Shaping a nanobody against a DUF1858 domain protein

The binder covers a surface made mostly of loops, with a few charged residues from helices, on a DUF1858 domain-containing protein from a Marinimicrobia bacterium. All structures and outcomes here come from computational predictions assessed at the interface, and none is measured.

Target sequence: MDLSPEITIEELVERYPELVGPLSEEGIVCLVCGEPTWGTLRDKIEEKGLDVGRIMMKLKQYLRESRGKI

Starting nanobody: EVQLVESGGGLVQPGGSLRLSCAASGSIFSIRSTAWYRQAPGKGRELVAGIEADDRLYYADSVKGRFTISRDNAKNTLYLQMNSLRPEDTAVYYCAFRIRLRSGPYATTYWGQGTLVTVSS

Structure prediction before any mutation:
Amino acid sequence: MDLSPEITIEELVERYPELVGPLSEEGIVCLVCGEPTWGTLRDKIEEKGLDVGRIMMKLKQYLRESRGKI
Amino acid sequence: EVQLVESGGGLVQPGGSLRLSCAASGSIFSIRSTAWYRQAPGKGRELVAGIEADDRLYYADSVKGRFTISRDNAKNTLYLQMNSLRPEDTAVYYCAFRIRLRSGPYATTYWGQGTLVTVSS
């Protein structure tokens, strides 16, 4: 699926591997022992008490810069 | 080749308990992580509980304190103990395993066919 809060971490790591770093900067761990964590991006953002909208904007901007245009 | 077989679903009254089981078999090199998902009628599939690759546990807020996930590595079997069941727990429950096959270099996710849990007076 396109990048949204409802994407699973498994699909995020597969389709958007460049986002693992920016998410780690926010304290959101996508990989554990080399495996994607269970759940959605929304699940992980809310677990950390972070704002879903802010994180999504950061990630979308990062993708635009790394891929030229999303 | 991998097969996941869920069992333990059924009809139960509110406040009751069920224990779900999911046994994995096949050409398994390693089981990396496991989870239970559920899908209620007309809704999307949602994560209920998981065991991550480092053995940390996750529970959805809606089930914390009522459900317990566990696994028996010797039997390649995942469990979900469900206590204090409510009508909103009614769903088809699916196990999910991330499994590295003997033939491949990394794990992928395998799903069971589901077991129905109905909580109704």
């Amino acid at each position: 699926m396109d990048l949204s809060p409802e994407i699973t971490i498994e699909e995020l790591v597969e389709r958007y591997p460049e986002l693992v770093g920016p998410l780690s900067e926010e304290g959101i761990v996508c990989l554990v022992c080399g495996e994607p964590t269970w759940g959605t991006l929304r699940d992980k953002i809310e677990e950390k008490g972070l704002d879903v909208g802010r994180i999504m904007m950061k990630l979308k901007q990062y993708l635009r810069e790394s891929r030229g245009k999303i | 080749e991998v097969q996941l077989v869920e069992s333990g679903g059924g009809l139960v009254q509110p406040g009751g308990s069920l224990r779900l089981s999911c046994a994995a078999s096949g050409s398994i090199f390693s089981i990396r992580s496991t989870a239970w998902y559920r899908q209620a009628p007309g809704k999307g599939r949602e994560l209920v509980a998981g065991i991550e690759a480092d053995d940390r546990l996750y529970y959805a807020d809606s089930v914390k304190g009522r459900f317990t996930i566990s696994r028996d590595n010797a039997k390649n079997t995942l469990y979900l103990q469900m206590n204090s069941l409510r009508p909103e727990d009614t769903a088809v429950y699916y196990c999910a395993f991330r499994i590295r096959l003997r033939s491949g270099p990394y794990a992928t996710t395998y799903w069971g066919q589901g077991t129905l849990v109905t909580v109704s007076s």

Numbering runs sequentially along each chain rather than by an antibody scheme. Substitutions are always in the binder, and target residues are labelled as such. Each trial is compared with the template, the best design so far.

Trial 1. What does Y58I do in CDR2?

Prediction: The variant scores above the template. Y58 grazes target D43, whereas the smaller isoleucine brushes target W38 and K44, and binder E52 stops packing against target W38. A compact hydrophobic side chain may fit better beside the tryptophan, though such light contacts explain little. Y58I is kept.

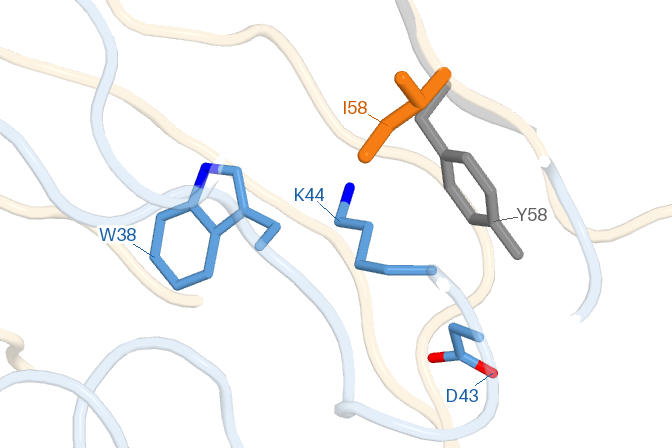
Y58I near target W38, D43 and K44, with the old side chain gray, the new one orange and target residues blue. Throughout, dashed lines are the polar contacts of just the one model drawn; the text follows the consensus of the predictions, so the two can differ.

Trial 2. How does T34P in CDR1 fare?

Prediction: A much weaker binder is expected. Position 34 keeps its backbone hydrogen bond to target W38, but its neighbours change. Binder R32 loses its hydrogen bond to the backbone of target C33, and binder S33 trades one with target W38 for one with target E35. Binder R98 also stops packing against target E10. Proline's rigid ring probably distorts the loop, and T34 stays.

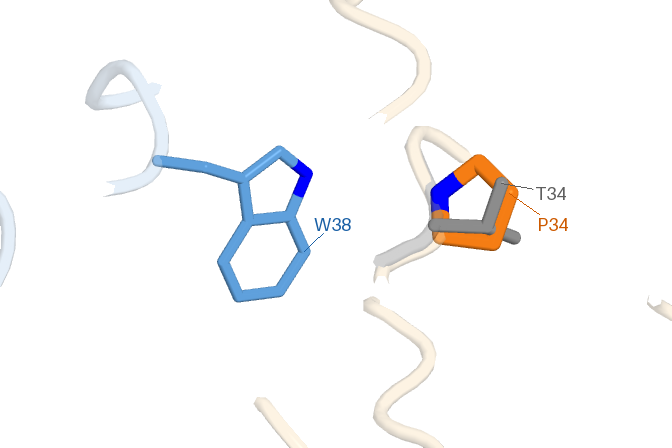
T34P beside target W38.

Trial 3. What follows from combining A35V, E52S and F97I, one in each CDR?

Prediction: This design scores far below the template, with no reliable binding pose. In the template, A35 rests against target W38 and F97 grazes it, while E52 bonds to its backbone and forms a salt bridge with target K44. Valine may crowd the tryptophan, and serine lacks glutamate's reach and charge, but the effects cannot be separated. None is kept.

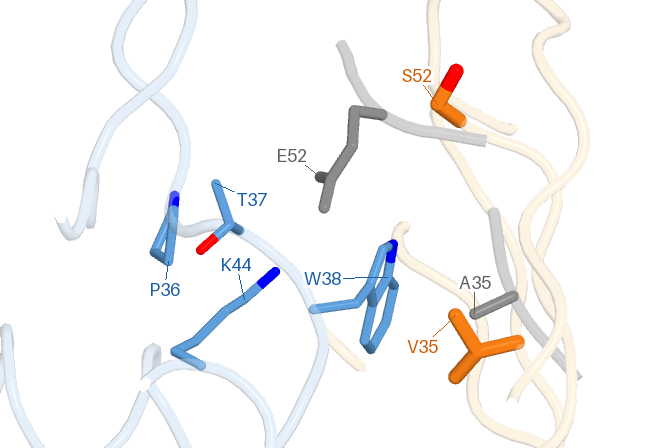
E52S and A35V with target P36, T37, W38 and K44.

Trial 4. What happens when CDR1 takes R32S, S33G and T34S?

Prediction: Binding is predicted to be stronger. S32 hydrogen-bonds to target E35, replacing arginine's salt bridge there and its bond to target C33. G33 gives up serine's hydrogen bond and packing with target W38, while S34 retains the backbone bond to that residue.

The framework gains contacts: Y37 packs against target G39 and the L47 backbone bonds to target D43, although binder E46 now sits near that same negative charge. Binder E52 loses its bond to the target W38 backbone, and R98 loses packing against target E10 and P36. Smaller side chains may let the binder settle differently, but no single substitution can take the credit. All three enter the template.

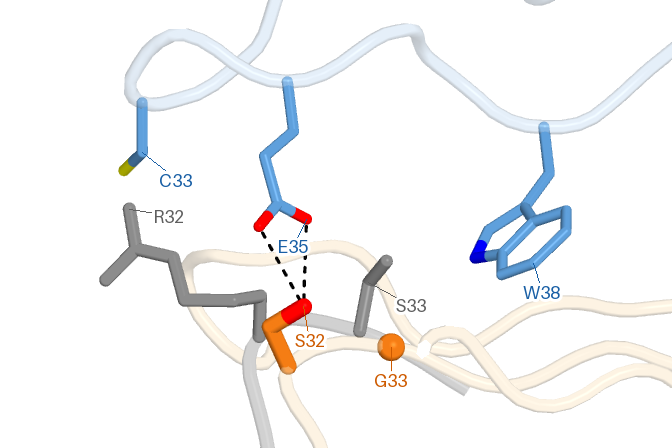
R32S and S33G with target C33, E35 and W38.

Trial 5. What about L57Y in CDR2 with R102A in CDR3?

Prediction: The pair scores above the template. Neither position touches the target consistently, before or after, so the contacts do not explain the gain. Both are carried forward.

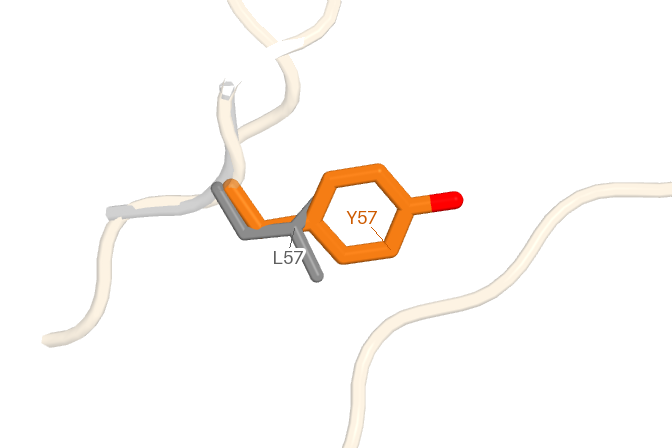
L57Y, with no target residue close enough to be drawn.

Trial 6. How do R56Y and I58E act together in CDR2?

Prediction: The result is an expected weaker binder. Y56 loses arginine's light touch on target V32. E58 gains a salt bridge with target K44 but also lies near the negative target E47. Binder E52 picks up packing on target W38 while losing its packing on target V32 and its hydrogen bond to target T37. Repulsion and these losses may outweigh the salt bridge. The template stands.

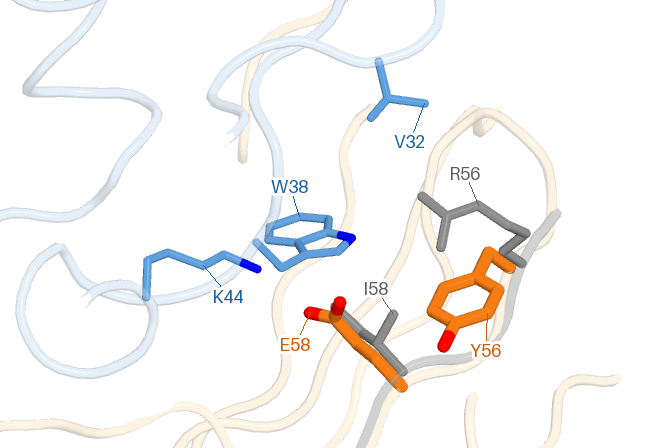
I58E and R56Y with target V32, W38 and K44.

Trial 7. Does D54N in CDR2 make a difference?

Prediction: The score is about level with the template's. Aspartate and asparagine are similar in shape and both pack against target V32, so the charge seems to matter little. D54 stays.

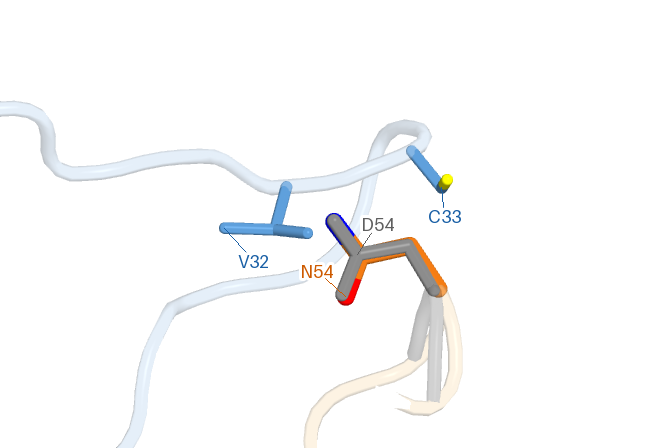
D54N beside target V32 and C33.

Trial 8. What does R56Y do alone?

Prediction: Predicted binding is essentially unchanged. The faint contact with target V32 disappears at no evident cost, which points to I58E as the likely liability in trial 6. The template keeps R56.

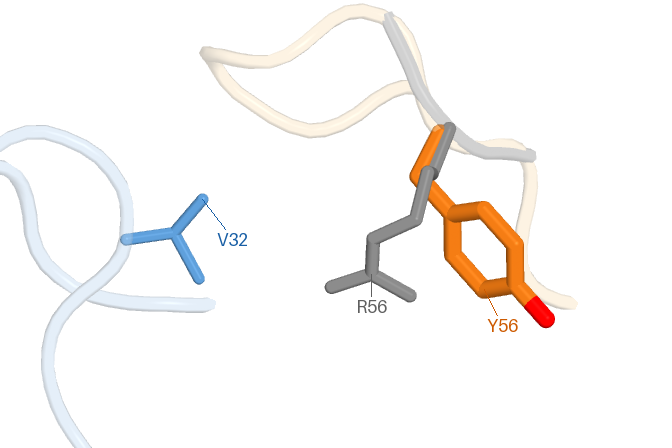
R56Y near target V32.

Trial 9. How does CDR2 respond to E52D, D54I and R56K?

Prediction: The variant falls far below the template in score. E52 packs against target V32 and T37 and hydrogen-bonds to the latter, whereas the shorter D52 only skims target V32 and W38. I54 still packs on target V32, and K56 makes no lasting contact. Target E35 loses both its packing with binder A53 and its salt bridge with binder R98. Lost reach at 52 is a plausible cause, though not isolated. All three are dropped.

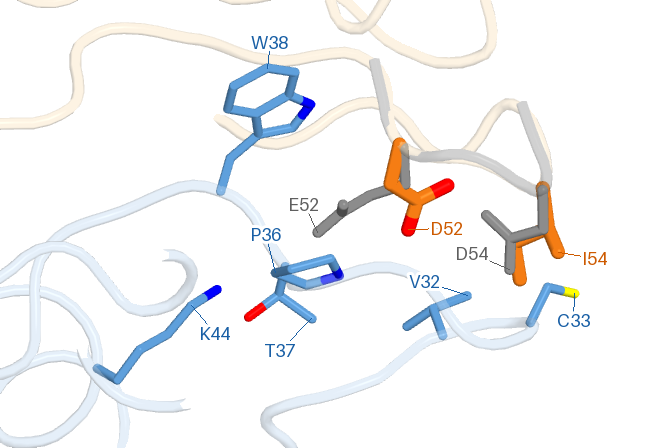
E52D and D54I with target V32, C33, P36, T37, W38 and K44.

Trial 10. What comes of S32E in CDR1 with I51K and D54E in CDR2?

Prediction: Expected binding is far weaker, and no dependable pose emerges. In the template, S32 hydrogen-bonds to target E35, the I51 backbone bonds to target W38, and D54 packs on target V32. Glutamate at 32 could repel target E35, and lysine at 51 could unsettle the loop. None is adopted.

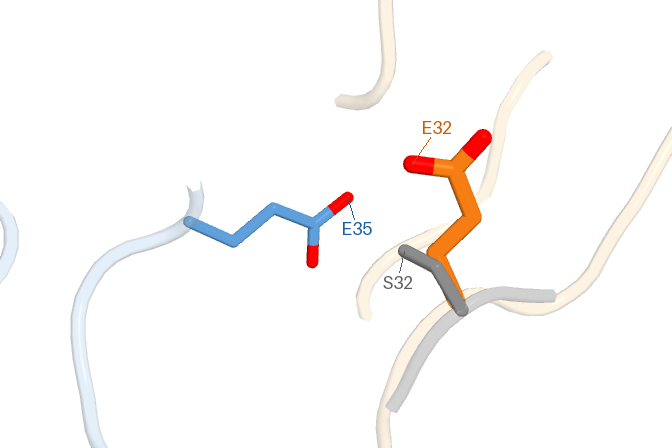
S32E near target E35, with the variant laid onto the template's pose.

Trial 11. What is the effect of G33W in CDR1?

Prediction: It scores far below the template and cannot be placed on the target with confidence. G33 lies just within touch of target W38. Serine and glycine both allow a pose here, so tryptophan is probably too bulky. G33 stays.

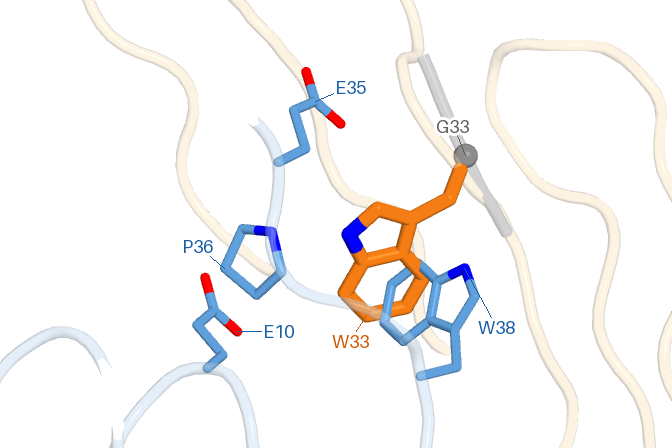
G33W with target E10, E35, P36 and W38, the variant laid onto the template's pose.

Trial 12. How does S34D in CDR1 combine with R98P and T109A in CDR3?

Prediction: A far weaker binder is expected, with no trustworthy pose. In the template, the S34 backbone bonds to target W38. R98 forms salt bridges with target E10 and E35 and bonds to the backbone of target P36, T109 hydrogen-bonds to target E10, and both pack on target W38. Proline and alanine cannot supply those polar side-chain contacts, and aspartate adds negative charge near an acidic patch. Any of these could contribute, and the template is unchanged.

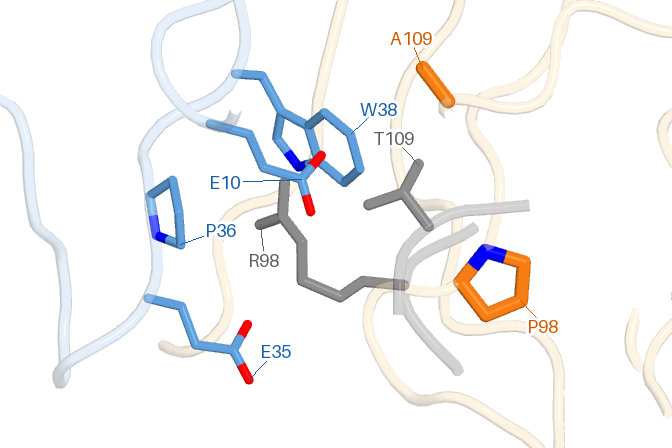
R98P and T109A with target E10, E35, P36 and W38, the variant laid onto the template's pose.

Trial 13. Does S32T in CDR1 change anything?

Prediction: The two designs score about the same. Serine's hydrogen bond to target E35 gives way to a glancing contact, suggesting that this bond is dispensable. S32 remains.

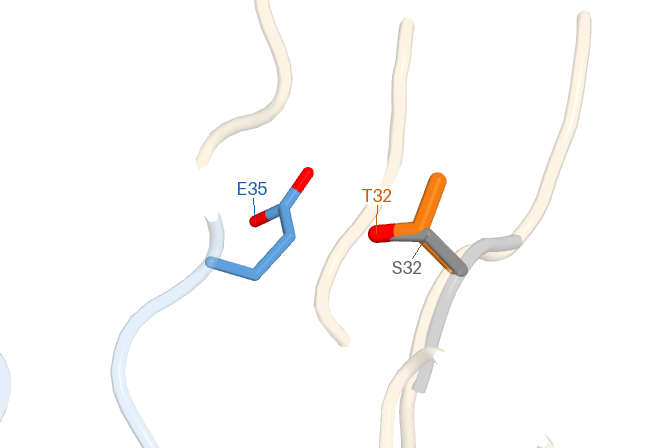
S32T beside target E35.

Trial 14. What do A35Y in CDR1 and I51V in CDR2 bring?

Prediction: Predicted binding is much weaker, with no convincing pose. A35 packs against target W38, and I51 bonds to it through the backbone, which valine could also do. Crowding by tyrosine is the likelier cause, in line with trial 3, although position 35 is never changed alone. Neither is kept.

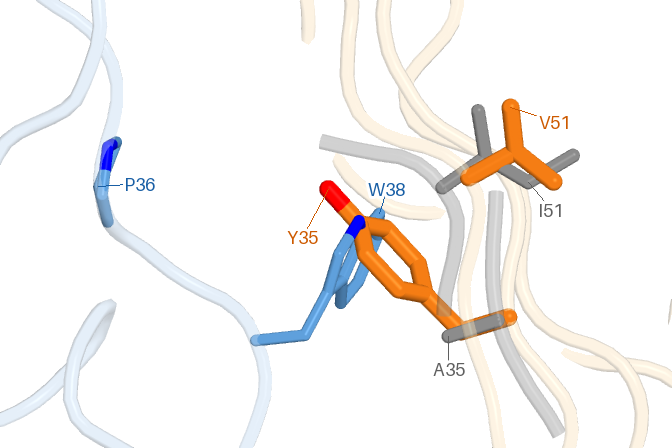
A35Y and I51V with target P36 and W38, the variant laid onto the template's pose.

Trial 15. Where do G50L and I58S in CDR2 lead?

Prediction: This pair scores far below the template. L50 packs against target W38, which glycine only grazes, and S58 loses isoleucine's light contacts with target W38 and K44. The backbone bonds from binder S34 and I51 to target W38 vanish, as does the bond from binder S32 to target E35. Leucine may push the tryptophan out of position, though I58S could share the blame. Both are dropped.

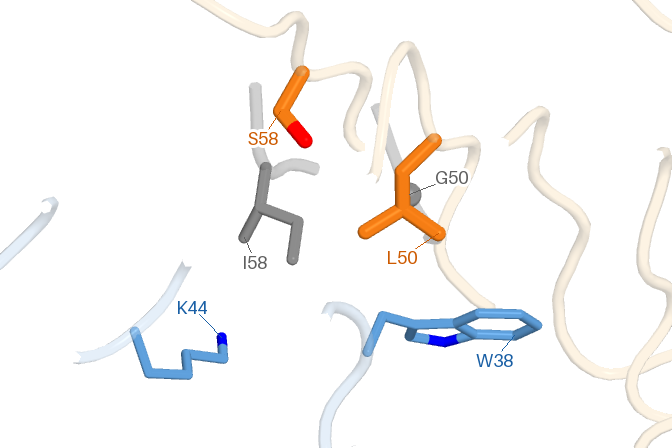
G50L and I58S with target W38 and K44.

Trial 16. What does R98G do in CDR3?

Prediction: The variant is expected to bind far more weakly, and its pose is uncertain. Glycine removes the side chain that pairs with target E10 and E35, bonds to target P36 and lies against target W38. This single substitution suggests that arginine anchors the interface, though added loop flexibility may also matter. R98 stays.

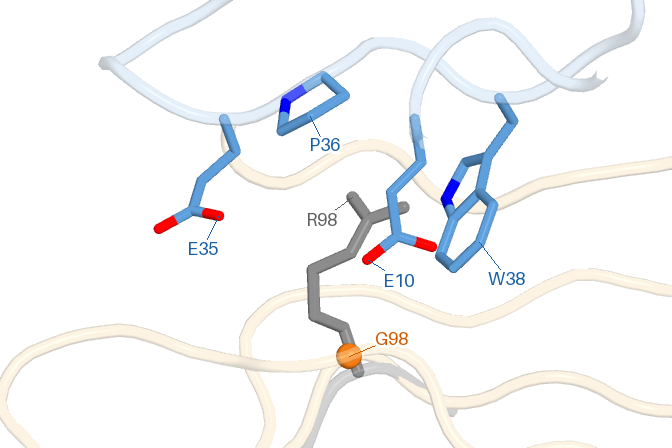
R98G with target E10, E35, P36 and W38, the variant laid onto the template's pose.

The best design is the template from trial 5, carrying R32S, S33G, T34S, L57Y, Y58I and R102A. It scores far above the starting nanobody, and its interface is predicted with confidence.

Final sequence: EVQLVESGGGLVQPGGSLRLSCAASGSIFSISGSAWYRQAPGKGRELVAGIEADDRYIYADSVKGRFTISRDNAKNTLYLQMNSLRPEDTAVYYCAFRIRLASGPYATTYWGQGTLVTVSS

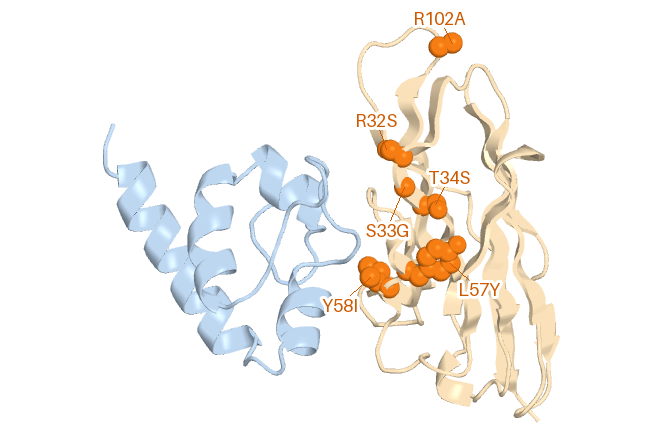
The final complex, with the target pale blue, the binder pale orange and side chains that differ from the start as orange spheres.

The predictions favor a binder that makes room for target W38. Binder A35, Y37, L47, A96, R98 and T109 pack around it, while the backbones of S34 and I51 hydrogen-bond to it. A small side chain, or none, appears best at binder positions 33, 35 and 50, and a compact hydrophobic one at 58.

They also favor arginine at 98 to meet target E10 and E35, supported by the hydroxyl of T109, and probably a glutamate at 52 long enough to reach target T37. Binder position 32 accepts serine or threonine, 54 aspartate or asparagine, and 56 arginine or tyrosine. The changes to avoid are losing R98, proline at 34, bulk around target W38 and, less certainly, new negative charge near target E35 or E47.